# Fitting a nanobody to a rubrerythrin domain

A surface that mixes hydrocarbon with charge asks two things of a binder: it must cover the nonpolar side chains closely, and it must leave the charged ones with either water or a polar partner. The target here, a rubrerythrin diiron-binding domain-containing protein from Nitrososphaerota, presents such a surface across its helices and adjoining loops. Nothing below is measured; all structures and effects are predicted.

Target sequence: MTETATTKQSGLLEDSTFNIISQLEKKADFLYSSVEKYMRDAEKDNKPELAKLWSTIKEDEQKHLQMLREELVREAKQDILK

Starting nanobody (VHH): QVQLVETGGGLVQPGGSLRLSCTASGFPFNAYVMNWVRQAPGKGLEWLSLILWDGDLTSYADSVKGRFTISRDNAKNTLYLQMNSLQPDDTAVYFCARFNHNGGGRSRPGRFHWGQGTQVTVSS

Modelled complex:
């Protein structure tokens, strides 16, 4: 893909929209690719309190993911997701 | 490497319909938000629509809302854009795009990985 067609980019998503989606994708990556491995590694290394810490962090990140997803839904319904 | 290949463009009369496809490879398609963007002759890029990785949320620019429908088939790594009620000002190159996480702080076009585009021409 080439970007040579224009430098007038006002029609692309706003910075704040990019930020929401970027965080959603990063949190989804952590939750579905990393955190289970981190918990298993902590158990393997005989660190059950660290495994519990990762479990707590997982739950908090799930809440944050839902909050950001709901913000996208709200903005889409109000026609301000731009 | 991220690859996005758009197909389905062509010439269509005003009021007509067209369905675009975008085949993705080189990344876990089912974990990414996907987008359609277009560029009309002599104009800048215009974001049109996005769809979350599971398909449960879609959003549309005002210019296409009600006429265009984004969808995805994660089993086929394919993104779709159904375009109805096409008008001459829908004439453009249509691009499939994925967010580029390393694009923060870059120009807005640098925040995406792009396909090569497919031409849609709406003319009598």
């Amino acid at each position: 893909m080439t970007e040579t067609a224009t430098t007038k980019q006002s029609g692309l998503l706003e910075d704040s929209t990019f930020n929401i989606i970027s965080q959603l994708e990063k949190k989804a990556d952590f939750l579905y690719s990393s955190v289970e491995k981190y918990m298993r590694d902590a158990e393997k290394d005989n660190k059950p309190e660290l495994a519990k810490l990762w479990s707590t962090i997982k739950e908090d990140e799930q809440k944050h993911l839902q909050m950001l997803r709901e913000e996208l839904v709200r903005e889409a319904k109000q026609d301000i997701l731009k | 490497q991220v690859q996005l290949v758009e197909t389905g463009g062509g010439l269509v009369q005003p009021g007509g319909s067209l369905r675009l496809s975008c085949t993705a490879s080189g990344f876990p398609f089912n974990a990414y938000v996907m987008n359609w963007v277009r560029q009309a002759p002599g104009k800048g890029l215009e974001w049109l629509s996005l769809i979350l990785w599971d398909g449960d949320l879609t959003s549309y620019a005002d210019s296409v809302k009600g006429r265009f429908t984004i969808s995805r088939d994660n089993a086929k790594n394919t993104l779709y854009l159904q375009m109805n009620s096409l008008q001459p000002d829908d004439t453009a190159v249509y691009f499939c795009a994925r967010f580029n996480h390393n694009g923060g702080g870059r120009s807005r076009p640098g925040r995406f990985h792009w396909g090569q585009g497919t031409q849609v021409t709406v003319s009598s």

Numbering runs sequentially along each chain and follows no antibody scheme. Initially, the binder's CDR1 loop meets target I21 and E25, CDR2 reaches target R69, L72 and V73, and CDR3 covers target D15, F18 and I21. Framework residues gather around target L12. Each variant is built from and compared with the reference, the best design so far.

## G103→L and R108→K

When introduced into this binder, G103→L and R108→K are predicted to impair binding. In the reference, G103 only grazes target F18, while R108 lies against target L12 and forms a salt bridge with target D15. The variant cannot be placed reliably, so contacts cannot explain the loss. The starting design remains the reference.

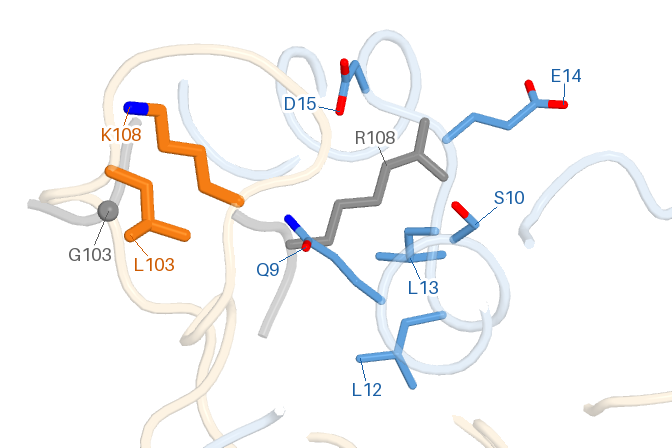
G103→L and R108→K near target L12, L13 and D15, with old side chains gray, new ones orange and target residues blue. Dashes in these pictures mark polar contacts in a single prediction; only those that persist from model to model count as bonds in the text.

## F99→L

Carrying F99→L, the binder is expected to attach more firmly. This CDR3 position keeps target F18 and I21 but exchanges target L13 for S22. Binder F112 takes up L13, and binder W53 gains target E25. The smaller, nonplanar leucine may let its neighbors settle more closely against the helix. This variant becomes the reference.

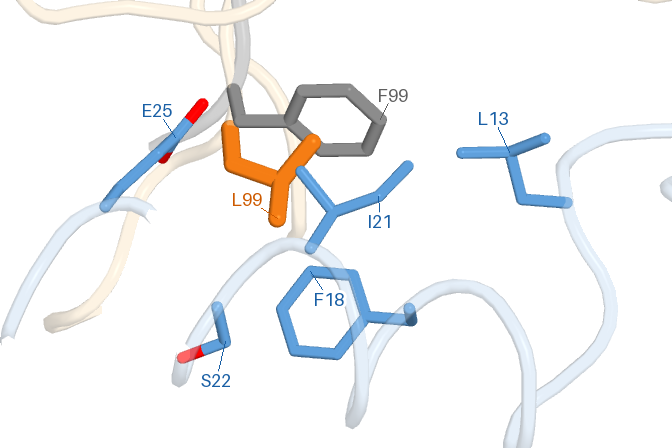
F99→L beside target L13, F18, I21 and S22.

## L57→V

The short version for L57→V: likely much better binding. Valine in CDR2 retains target L72 and gives up V73. Meanwhile, binder L52 reaches target L72 and binder Y60 gains a backbone hydrogen bond to target K82, although binder K65 now approaches that like charge. A shorter side chain plausibly allows a closer fit nearby. V57 joins L99 in the reference.

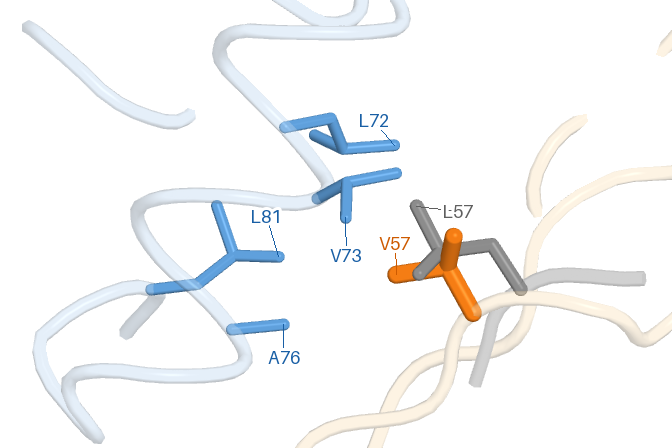
L57→V beside target L72, V73, A76 and L81.

## L99→V

When introduced into the reference, L99→V is predicted to impair binding severely. Valine still touches target F18, I21 and S22, and adds E25. However, binder V33 loses its backbone hydrogen bond to target E25, and binder W53 trades target E25 and A28 for R69. Valine may be too short to fill this space without displacing its neighbors. L99 stays.

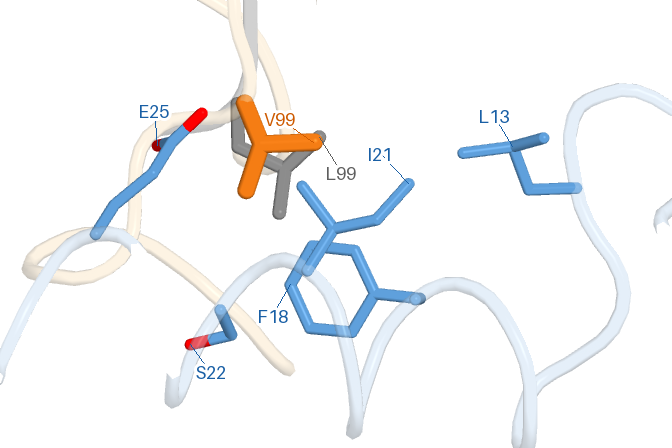
L99→V beside target F18, I21, S22 and E25.

## L99→W and R108→H

Carrying L99→W and R108→H, the binder is expected to attach far less firmly. No dependable bound structure emerges, so any explanation is tentative. Tryptophan could crowd leucine's place at target F18, I21 and S22, while the mostly neutral histidine is a poor substitute in the salt bridge to target D15. Neither replacement is kept.

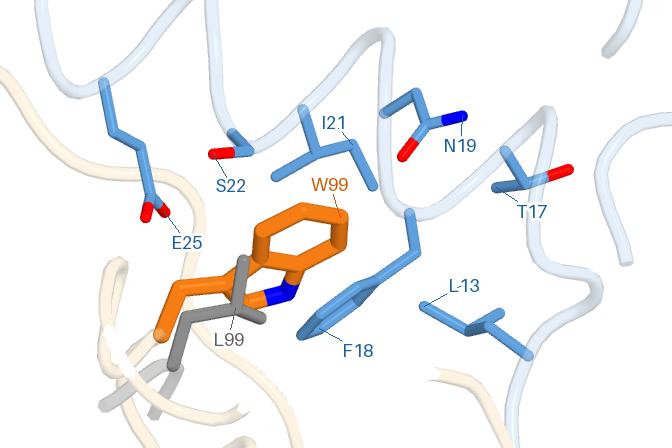
L99→W near target F18, I21 and S22.

## V33→D

The short version for V33→D: likely much worse binding. V33 in CDR1 rests on target I21 and makes a backbone hydrogen bond to target E25. The variant's placement is uncertain, but aspartate would presumably bring negative charge against both a hydrocarbon and another carboxylate. V33 stays.

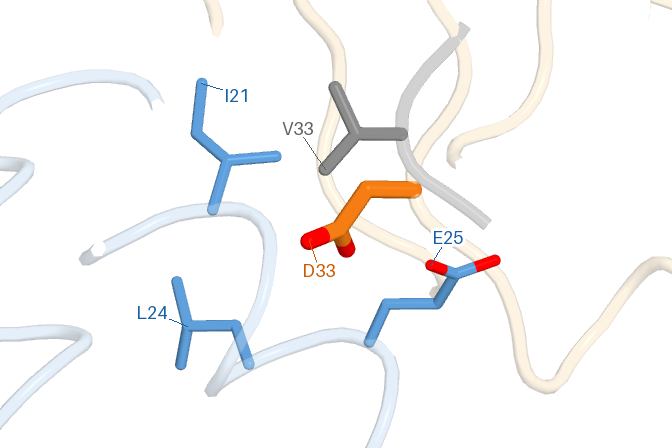
V33→D near target I21, L24 and E25.

## V33→N and W53→I

When introduced together, V33→N and W53→I are predicted to impair binding severely. Asparagine preserves valine's contacts and adds a hydrogen bond to target E25. Where tryptophan spans target L24, E25, A28 and L65, isoleucine meets target L24 and Y32. The binder shifts, parting V57 from target L72 and Y60 from target K82. The added bond apparently cannot compensate, though either replacement could cause the shift. Both are discarded.

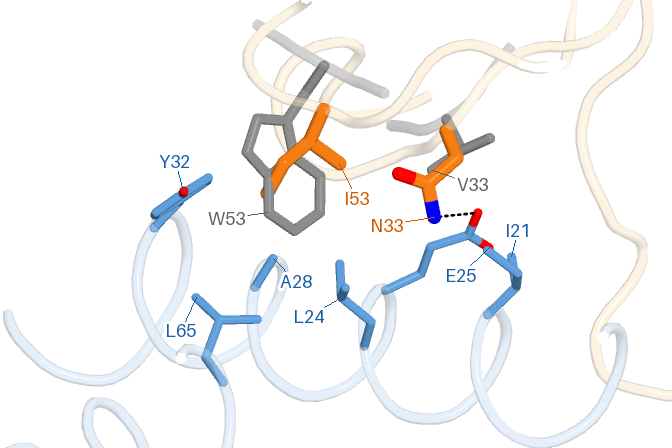
V33→N and W53→I near target I21, L24, E25 and Y32.

## L99→F and R106→G

Carrying L99→F and R106→G, the binder is expected to attach less firmly. Phenylalanine regains target L13 in place of S22, while binder F112 leaves L13 and framework V37 and L45 lose target L12. Position 106 has no persistent contact in either form. The result agrees with the earlier preference for leucine, although glycine might also loosen CDR3. The reference is unchanged.

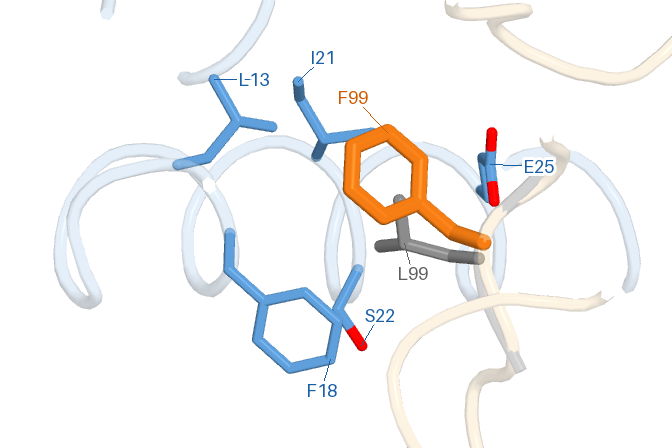
L99→F beside target L13, F18, I21 and S22.

## A31→L and D56→Y

The short version for A31→L with D56→Y: likely better binding. Alanine only brushes target E25, whereas leucine reaches the ring of target Y32. Tyrosine at 56 gives up a salt bridge to target R69 and lies against target V73, which binder V57 now also touches. Added nonpolar burial may outweigh the lost ion pair, but the two contributions cannot be separated. Both replacements enter the reference.

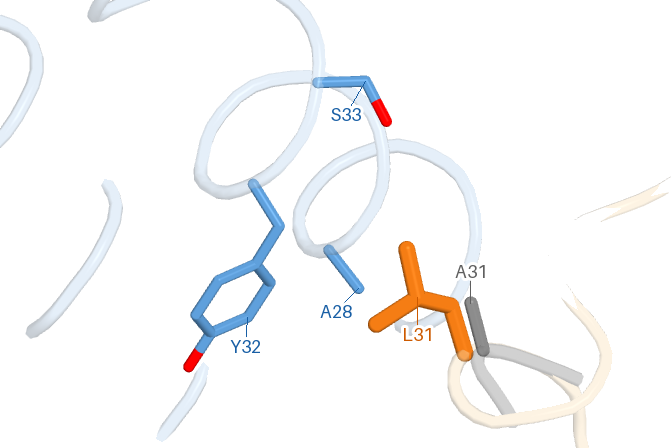
A31→L beside target A28, Y32 and S33.

## Y56→R and P109→M

When introduced into this binder, Y56→R and P109→M are predicted to impair binding severely. Arginine abandons target V73 and skims target R69, a like charge. Methionine makes only marginal contact with target L12, where proline sits closely. Binder V57 also loses target L72 and V73, and binder F112 loses target L12. Both regions suffer, so neither replacement alone can be blamed. Neither is kept.

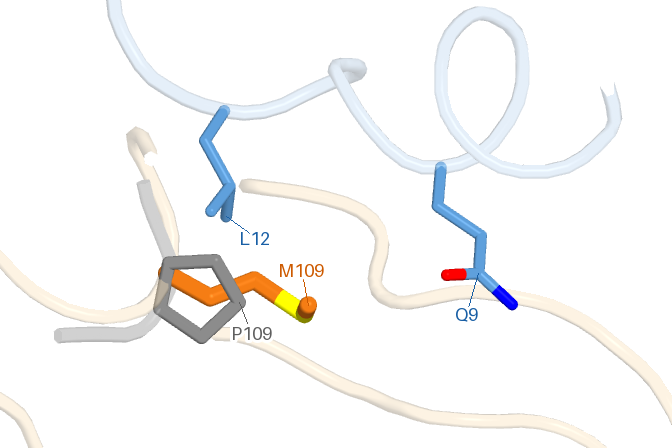
P109→M near target Q9 and L12.

## W53→L

Carrying W53→L, the binder is expected to attach less firmly. The broad indole covers target L24, E25, A28 and L65, while leucine scarcely reaches L24 and A28. Neighboring CDR2 contacts with target R69, L72 and V73 are lost too, suggesting that tryptophan helps seat the whole loop. W53 stays.

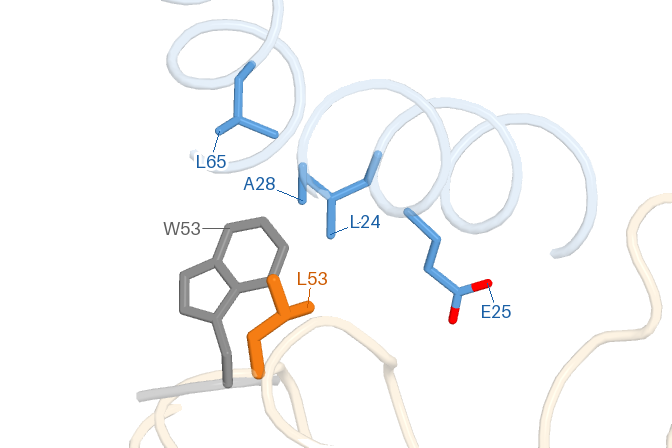
W53→L beside target L24, E25, A28 and L65.

## L99→I

The short version for L99→I: likely no real change in binding. Isoleucine contacts the same target F18, I21 and S22. Binder F112 gains target F18, while binder H101 loses its hydrogen bond to target S22 and its packing against target E25. Since isoleucine branches like valine but matches leucine in volume, size seems to matter more than branching. The reference keeps L99.

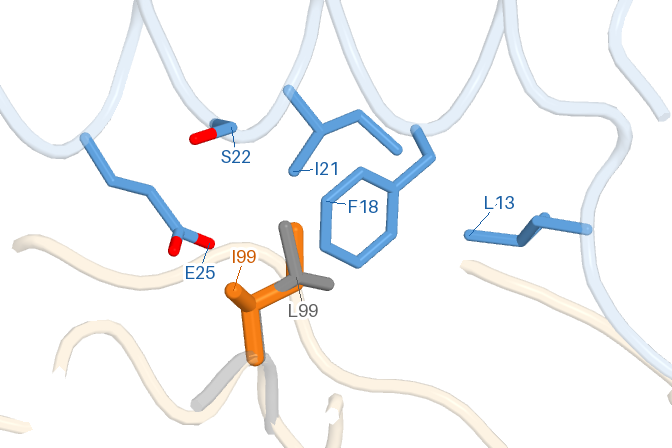
L99→I beside target F18, I21 and S22.

## Y56→S and L99→F

When introduced together, Y56→S and L99→F are predicted to impair binding. Serine trades contact with target V73 for a hydrogen bond to target R69. Phenylalanine leaves target S22 for L13 and E25. Binder V37 and F112 lose target L12, and the bond from binder Y60 to target K82 disappears. Phenylalanine is again a plausible burden, but serine's share is unresolved. The reference stands.

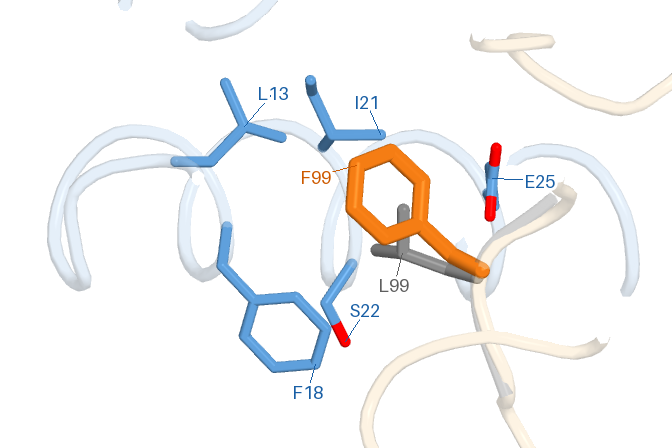
L99→F beside target L13, F18, I21 and E25.

## V57→L

Carrying V57→L, the binder is expected to attach far less firmly. Leucine touches target A76 as well as L72 and V73. Yet binder S59 and Y60 lose their hydrogen bonds to target L81 and K82, and binder W47 parts from K82. The longer side chain probably obstructs the seating of the target's C-terminal tail, mirroring the earlier gain from valine. V57 stays.

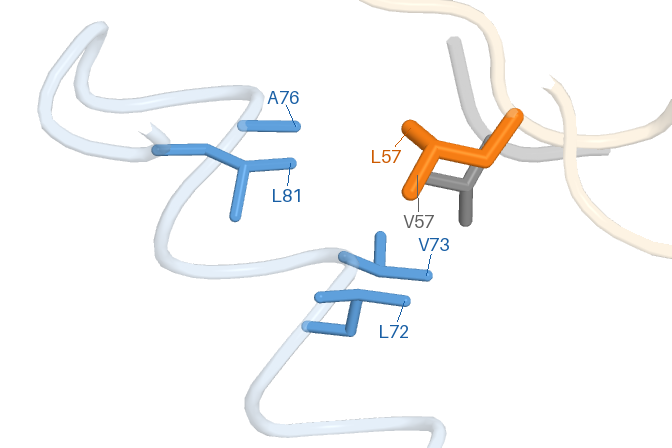
V57→L beside target L72, V73, A76 and L81.

## L50→I

The short version for L50→I: likely worse binding. Leucine in CDR2 contacts target L81, and isoleucine keeps this while adding target L13 and I21. These contacts do not explain the decline, though branching near the backbone may fit awkwardly. L50 stays.

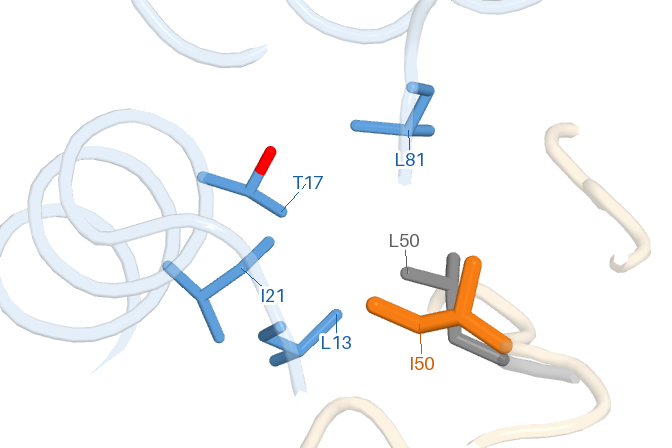
L50→I among target L13, I21 and L81.

## P109→S

When introduced into this binder, P109→S has essentially no predicted effect on binding. Serine largely withdraws from proline's contact with target L12, but binder R108 gains a hydrogen bond to the backbone of target L13. The two changes may offset each other. The reference keeps P109.

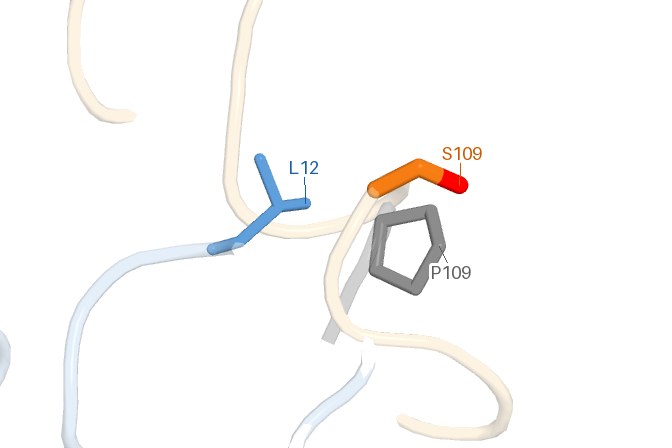
P109→S beside target L12.

## S59→F

Carrying S59→F, the binder is expected to attach far less firmly. Serine hydrogen-bonds to the backbone of target L81, whereas phenylalanine spreads over target L72, V73, A76 and L81. The binder moves: W47 loses its backbone bond to target G11 and its contact with target K82, and L50 leaves target L81. The ring appears too bulky for the original arrangement. S59 stays.

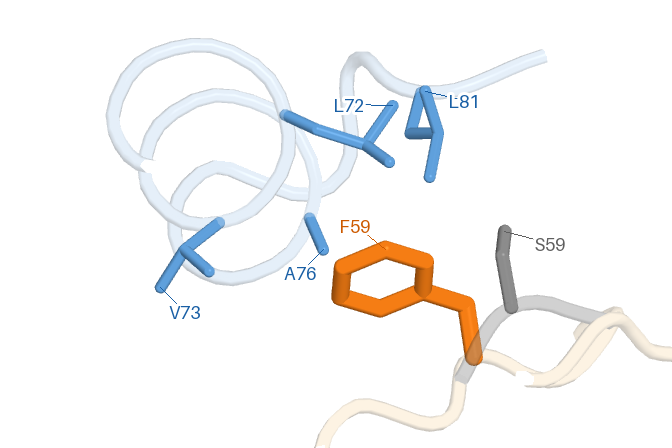
S59→F beside target L72, V73, A76 and L81.

## Y32→F and L50→F

The short version for Y32→F with L50→F: likely much worse binding. Binder position 32 contacts target E25 with or without its hydroxyl. F50 reaches beyond target L81 to L13, I21 and L72, while binder W47 and Y60 lose their hold on target K82. Crowding near the tail is plausible, although neither replacement is tested alone. Both are discarded.

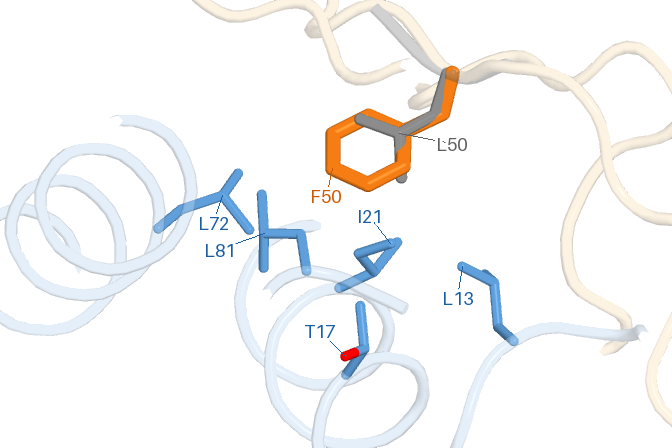
L50→F among target L13, I21, L72 and L81.

## The design with A31→L, D56→Y, L57→V and F99→L

The best design carries these four replacements. Its interface is modelled with confidence, and its predicted binding is far better than that of the starting nanobody.

Final sequence: QVQLVETGGGLVQPGGSLRLSCTASGFPFNLYVMNWVRQAPGKGLEWLSLILWDGYVTSYADSVKGRFTISRDNAKNTLYLQMNSLQPDDTAVYFCARLNHNGGGRSRPGRFHWGQGTQVTVSS

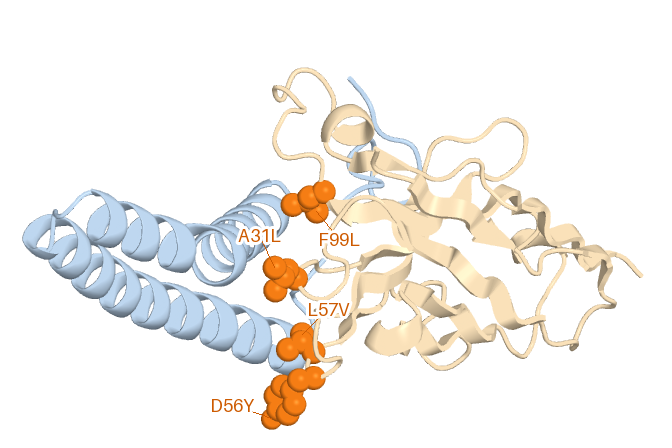
The final complex, with the target pale blue, the binder pale orange and side chains that differ from the start as orange spheres.

## What this target asks of a binder

The predictions favor nonpolar side chains of closely matched size: leucine or isoleucine at 99 against target F18, I21 and S22, valine at 57 against target L72 and V73, and tryptophan at 53 across target L24, A28 and L65. Binder L31 and Y56 are favored as a pair, reaching target Y32 and V73.

Near the target's tail, the favored arrangement has leucine at 50 and a small hydrogen-bonding serine at 59, with binder Y60 bonded to target K82. It also retains binder V33 at target I21 and E25, the hydrophobic framework around target L12, and salt bridges to target D15, R69, D79 and K82, although most of these are not tested individually. Position 109 accepts proline or serine.

The predictions disfavor negative charge at 33, a smaller residue at 53, valine or an aromatic ring at 99, isoleucine at 50, and added bulk at 57 or 59. On this surface, a side chain that touches more of the target often fares worse, particularly when hydrogen bonds involving the backbone are lost nearby.